Engineer: The target is a lipid/polyisoprenoid-binding YceI-like domain-containing protein from Bacteroidota: MKKTLLVLVAILLSVGTYAQTQWKVDPNHSSLNFNISHSGISFVNGKFLDYQGTMTTKDDTLNDASFNFTIQAESIDTSVENRDNHLRSADFFDVETYPTITFKSNKILATGKSDQYLLYGDLTIKDVTKPVIFDLTYGGAVTGENGVKMGLKAKTTIDRFDFNIDYDPTAAGIGKDVNIVVHLQLAKQ

The starting design is a 66-residue minibinder: MSEIEEIEEQMDMLERLLRRIARNADDDDDDDRFSANRRARYELYFVIFEAYFELKERLEELEEQQ

Computed backbone of the complex, before any changes:
Amino acid sequence: MKKTLLVLVAILLSVGTYAQTQWKVDPNHSSLNFNISHSGISFVNGKFLDYQGTMTTKDDTLNDASFNFTIQAESIDTSVENRDNHLRSADFFDVETYPTITFKSNKILATGKSDQYLLYGDLTIKDVTKPVIFDLTYGGAVTGENGVKMGLKAKTTIDRFDFNIDYDPTAAGIGKDVNIVVHLQLAKQ
Amino acid sequence: MSEIEEIEEQMDMLERLLRRIARNADDDDDDDRFSANRRARYELYFVIFEAYFELKERLEELEEQQ
């Protein structure tokens, strides 16, 4: 009986040692931004306004952080309503068929530069899932009345044709490279 | 050296290579004039990460046989 209790306590302590911390994205202090060239001479900026995101960490460090995002594709906003309606259509995101964009990370790696990581994960747009790599930068953490908050910046460049966003297939009007910049503030739960 | 140990050393080498590429990267990632350079660097990361995950899958298979 004492040995059985000792094993149960060790198992409970081991579970507690491996407990993960959840961090929730605060959409009021975060932004999911992109830009793409237009006509080869200027750029269009856009963002997604409606999303949820979480990060899990083991030691309140990013060394084994894991991310999970869900984005409502209809929330796309380029500040031009007719363009936003076109982006929602079957020519682009086809939000009636594919209402969400998702990202789920698989691995994070500290680069050796201060506060910088590579984040590898699966991005799903429409019916296409492809691995992507983000450059991730730790912005710091603060403690306030509502607990601990962390700041992150993530960026990458993707090719929209990899996700079957095939409008303007020559890319003469709308470029193929989508530059992505994500600013996050996350609250420790 | 066992097959497990060889795979672990190869995975560590791939991680060191990723870090070296990242440390040597240009900090002008937001400048659209460097879009092709950024895409090439992300493609290189992708190839290295894919090799890493192939080794990780093999490592997990060998560990299940233990």

Where does it sit?

Analyst: Two binder helices and their connecting loop lie against the target's strands. Target L109, L118, Y120, P131 and I133 form a largely hydrophobic patch, flanked by polar residues such as K107, D135, K155 and D177. Every structure and binding effect here is a computational prediction, not a measurement.

Engineer: The first step is R19Q, F49L and E54K. R19 touches target L109, A110 and T111, F49 rests on target K107, L118, Y120 and I133, and E54 has no steady partner.

Analyst: Predicted binding is far weaker. Q19 only grazes target T111, and L49 keeps just Y120. The smaller leucine may underfill the patch, though the changes are not separated.

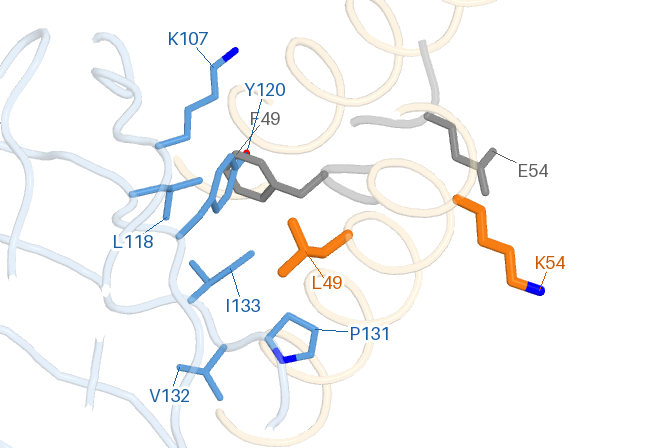
F49L and E54K with target K107, L118, Y120 and I133; old side chains are gray, new ones orange and target residues blue. In every panel, a dashed line is a polar contact in that particular model; the text goes by what most predictions agree on, which may be fewer bonds.

Engineer: What about R19Q, Y42R, E43A and F49L? Positions 19 and 49 start as before. Y42 covers target I133, T156 and T157 and hydrogen-bonds to D135 and the K155 backbone; binder E43 makes no lasting contact.

Analyst: This scores far below the start. No reliable placement emerges, so blaming the loss of two aromatic rings is only an inference.

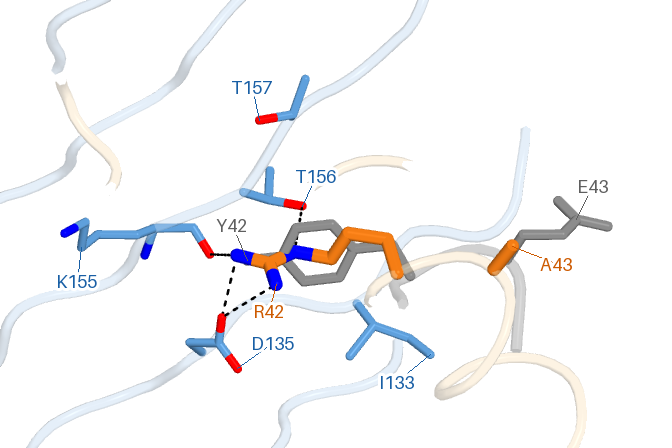
Y42R and E43A with target I133, D135 and K155.

Engineer: Next come F34N, Y42Q, F46Q and F49L. Besides those same two rings, this replaces F46, which touches target P131, and F34, which has no steady partner.

Analyst: The modelled interaction gets much weaker. Q42 hydrogen-bonds to the target's I133 backbone, Q46 brushes P131, L49 touches Y120 and I133, and N34 stays free. Reduced packing along the second helix probably contributes.

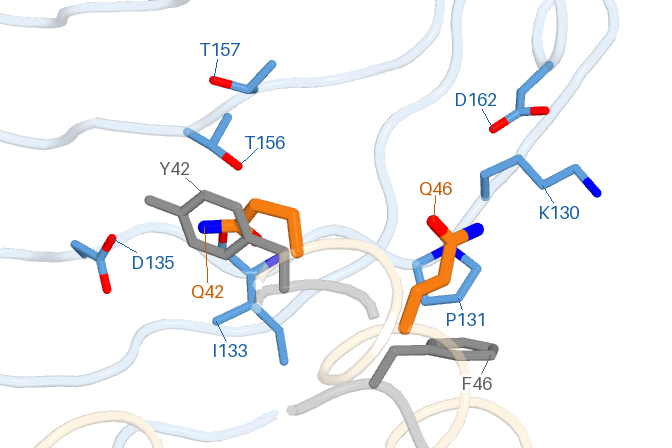
Y42Q and F46Q with target P131, I133 and D135.

Engineer: And L18M alone? L18, in the first helix, sits against target L109 and L118.

Analyst: It is computed to be unfavorable. M18 keeps target L109 but loses L118, and binder R23 and D27 lose contacts with target K113. Branched leucine seems to fit here better than flexible methionine.

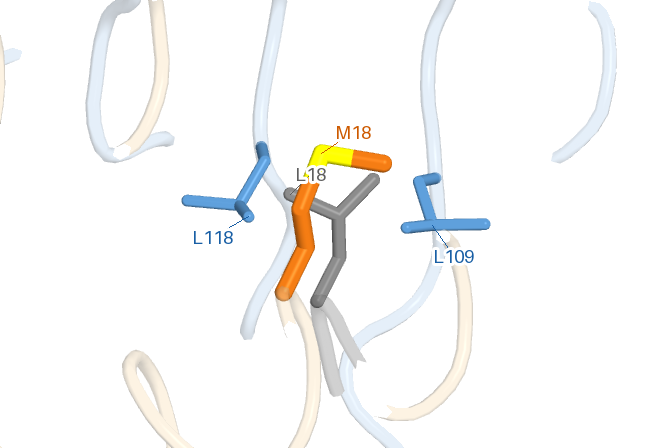
L18M with target L109 and L118.

Engineer: How do E15N, A25Q and D27E fare? E15 forms a salt bridge with target K107 and touches L109. In the binder loop, the A25 backbone and D27 both engage target K113.

Analyst: They are predicted to destabilize the complex greatly, leaving no dependable pose. Asparagine cannot keep the salt bridge, but the loop changes could also matter.

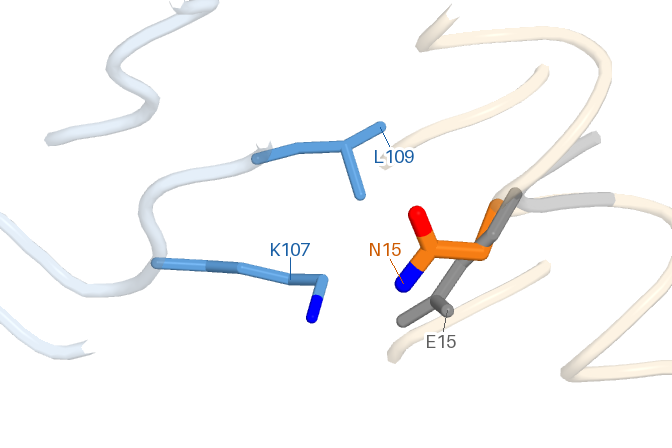
E15N, overlaid on the earlier design's pose, with target K107 and L109.

Engineer: Suppose only that partner of target K107 and L109 changes, with E15W.

Analyst: Predicted binding is weaker. W15 still touches target L109, but the salt bridge goes, as do contacts with K113 elsewhere. Extra packing by binder F46 and F49 apparently does not compensate.

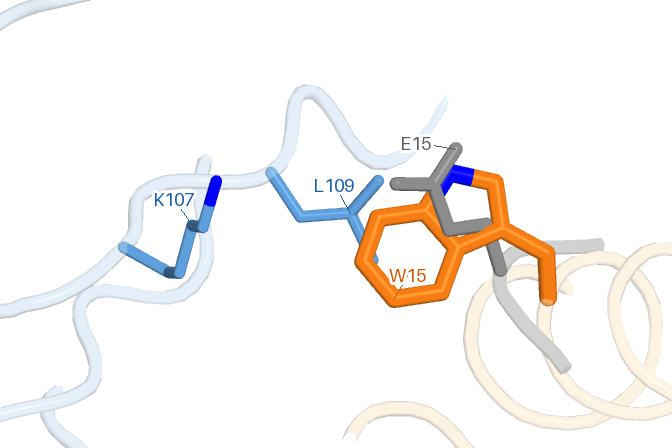
E15W with target K107 and L109.

Engineer: Consider R19I, Y42T, Y45M and F46W. R19 lies by target L109 and T111, Y42 by D135, Y45 on L118 and I133, and F46 on P131.

Analyst: The variant scores far below the start, which remains the running best. Its placement is too uncertain to read contacts from; removing both tyrosines plausibly costs packing.

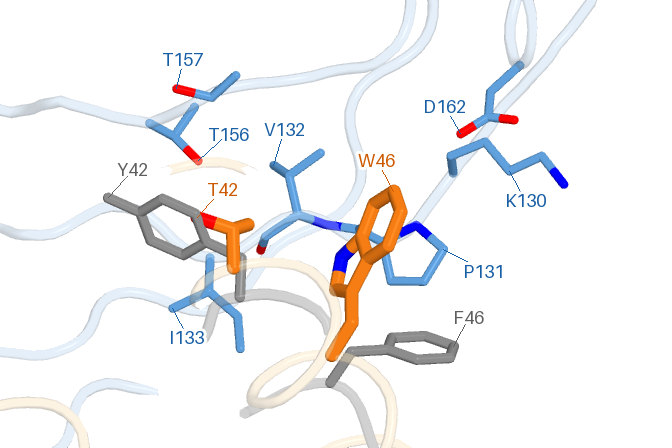
Y42T and F46W with target P131, I133 and T156.

Engineer: What does R38Y do? R38, in the second helix, hydrogen-bonds to target N179.

Analyst: It is predicted to stabilize the complex and is carried forward. Y38 only skims target D135, T156 and T157. Binder F46 gains target I133 and F53 gains N106, while other contacts vanish, including binder R41's salt bridge. The benefit may be indirect; the new ring's contacts hardly explain it.

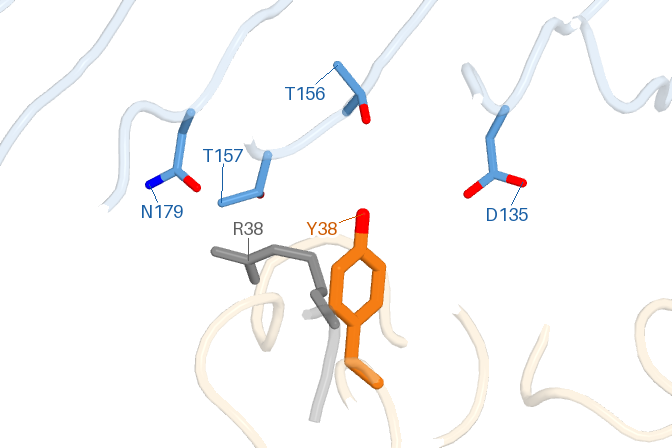
R38Y with target D135, T156, T157 and N179.

Engineer: Then R19Q, R33F and Y42H? Here R19 still meets target L109, A110 and T111, R33 touches target N179 and bonds to the T156 backbone, and Y42 engages target I133 and D135.

Analyst: The modelled interaction gets stronger, and all three stay. Q19 preserves arginine's contacts, and F33 meets target F43. H42 keeps both partners and adds a hydrogen bond to the I133 backbone. Binder D31 gains salt bridges to target K153 and K155, and Y38 bonds to D135. This richer polar network may explain the gain, though no single change can be credited.

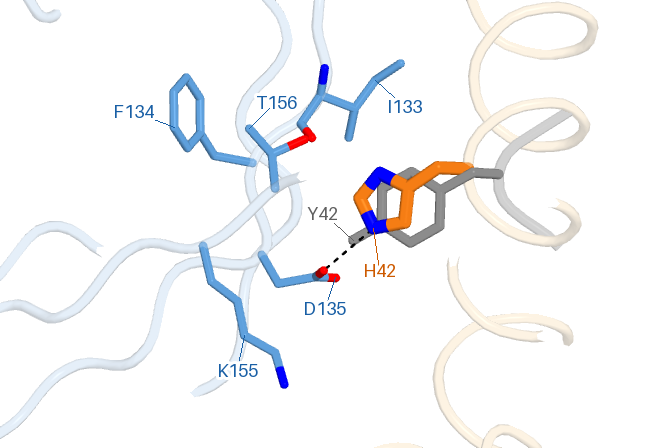
Y42H with target I133, D135 and K155.

Engineer: Now take F34Y, Y38E and F53L. F34 currently touches target K155 and N179, Y38 spans target D135 and K155 through T157, and F53 covers target N106, K107 and Y120.

Analyst: That scores below the running best. Y34 takes over much of Y38's site, but E38 has no steady partner and L53 keeps only target Y120. Glutamate may be unwelcome near acidic D135, and leucine offers less surface than phenylalanine.

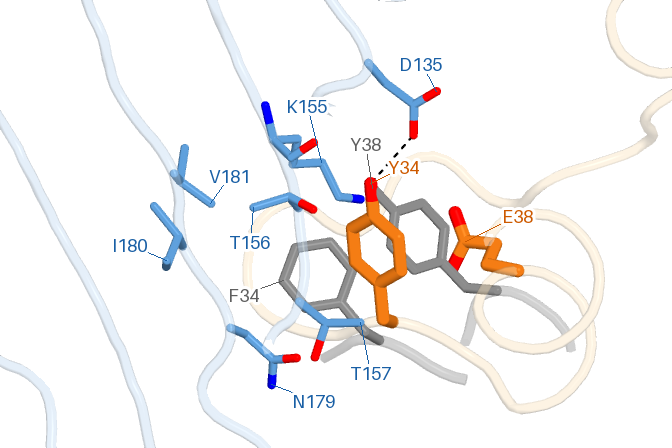
F34Y and Y38E with target D135, K155, T156 and T157.

Engineer: What of Y38F, F46K, Y52W and Q65A? Y38 hydrogen-bonds to target D135 and the K155 backbone, F46 touches target P131 and I133, and Y52 leans on and bonds to target K107. Q65 has no regular contact.

Analyst: The set is computed to be favorable and becomes the running best. F38 lies along target K155, T156 and T157, so the hydroxyl appears dispensable. K46 and W52 keep their predecessors' packing, and A65 stays free. H42 loses its backbone bond, but binder R41 regains its salt bridge with target D135, which may help.

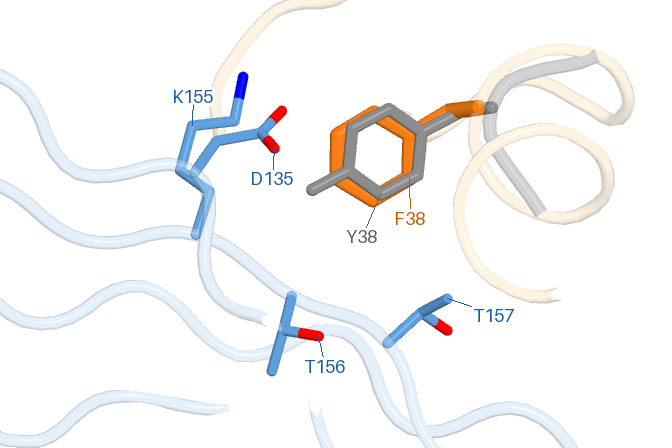
Y38F with target D135, K155, T156 and T157.

Engineer: Another step combines L18R, R41M, Y45W and F53K. R41 makes that bridge; L18 touches target L109 and L118, Y45 target L118 and I133, and F53 target N106, K107 and Y120.

Analyst: Predicted binding is much weaker, with no trustworthy pose. Placing charges at two hydrophobic positions while removing a salt bridge is a likely cause.

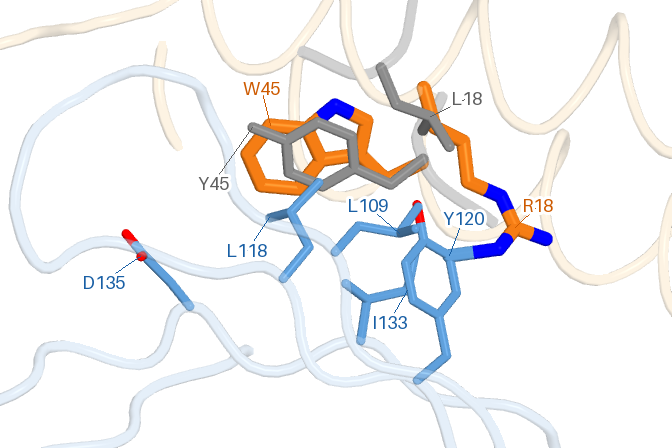
L18R and Y45W with target L109, L118 and I133.

Engineer: And Q19M? Q19 rests against target L109 and T111 and hydrogen-bonds to the A110 backbone.

Analyst: It scores about level with the running best, so glutamine stays. M19 keeps the packing without the bond, suggesting that this bond is not essential.

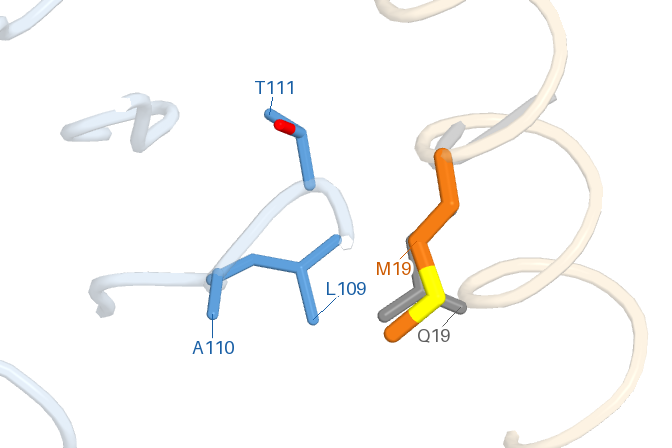
Q19M with target L109, A110 and T111.

Engineer: How about D27E, F34E, F38Y and H42Q? D27 now lacks a steady partner. F34 touches target K155, T156, N179 and V181, F38 target K155 through T157, and H42 target I133 and D135.

Analyst: Together they are predicted to destabilize the complex. E27, E34 and Y38 make only glancing contacts. Q42 bonds to target D135 and T156 but leaves I133, and binder R41 loses its bridge. Lost ring packing probably outweighs the new contacts made by binder F33.

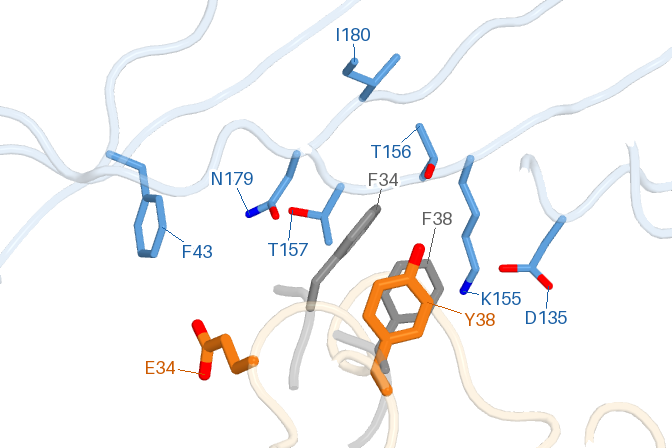
F34E and F38Y with target F43, K155, T156 and N179.

Engineer: What happens with Y45K, E50L and F53I? Y45 covers target L118 and I133, E50 grazes target Y120 and P131, and F53 sits on target N106, K107 and Y120.

Analyst: The modelled interaction gets far weaker, and the binder shifts. K45 pairs with target D135, I53 moves to P131, and L50 has no steady contact. Binder L18 trades target L109 and L118 for Y120. The new salt bridge apparently cannot replace the hydrophobic fit.

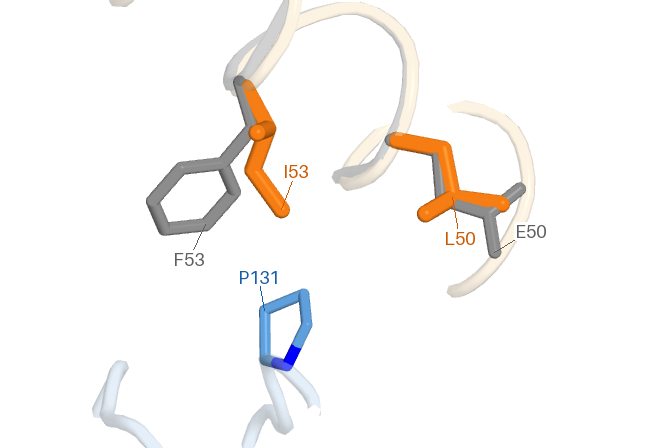
F53I and E50L with target P131, the old binder overlaid on the new pose.

Engineer: Which design is best overall?

Analyst: The one carrying R19Q, R33F, R38F, Y42H, F46K, Y52W and Q65A. It scores far above the start, with a confidently predicted interface: MSEIEEIEEQMDMLERLLQRIARNADDDDDDDFFSANFRARHELYKVIFEAWFELKERLEELEEAQ

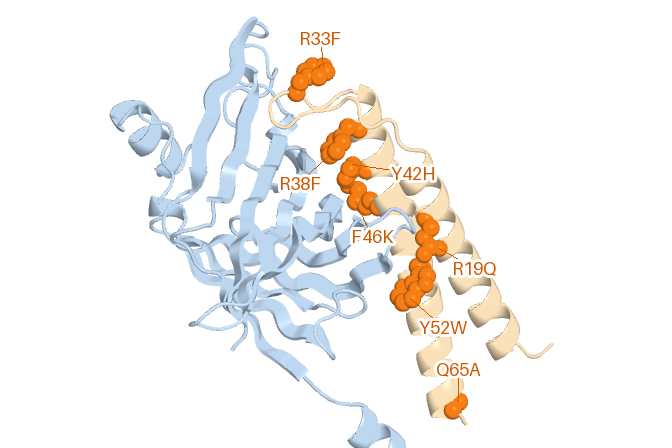
The whole final complex, with the target pale blue, the binder pale orange and side chains that differ from the start as orange spheres.

Engineer: So what does this target want from a binder?

Analyst: The predictions favor leucine at binder position 18 and aromatic rings at 45, 49 and 53, covering the patch around target L118, Y120 and I133. They also favor rings at 34 and 38 against target K155 and T156, and a residue at 42, such as histidine, that both touches target I133 and hydrogen-bonds to D135. Around these, charges pair up: binder E15 with target K107, D31 with K153, R39 with D177, and R41 with D135. Binder position 19 accepts glutamine or methionine.

They disfavor losing the acid at 15, shrinking the rings at 45, 49 and 53, or putting charges at 18, 34, 45 or 53 or an acid at 38. Only positions 15, 18, 19 and 38 have single changes behind them; the other preferences are inferred from grouped changes and modelled contacts.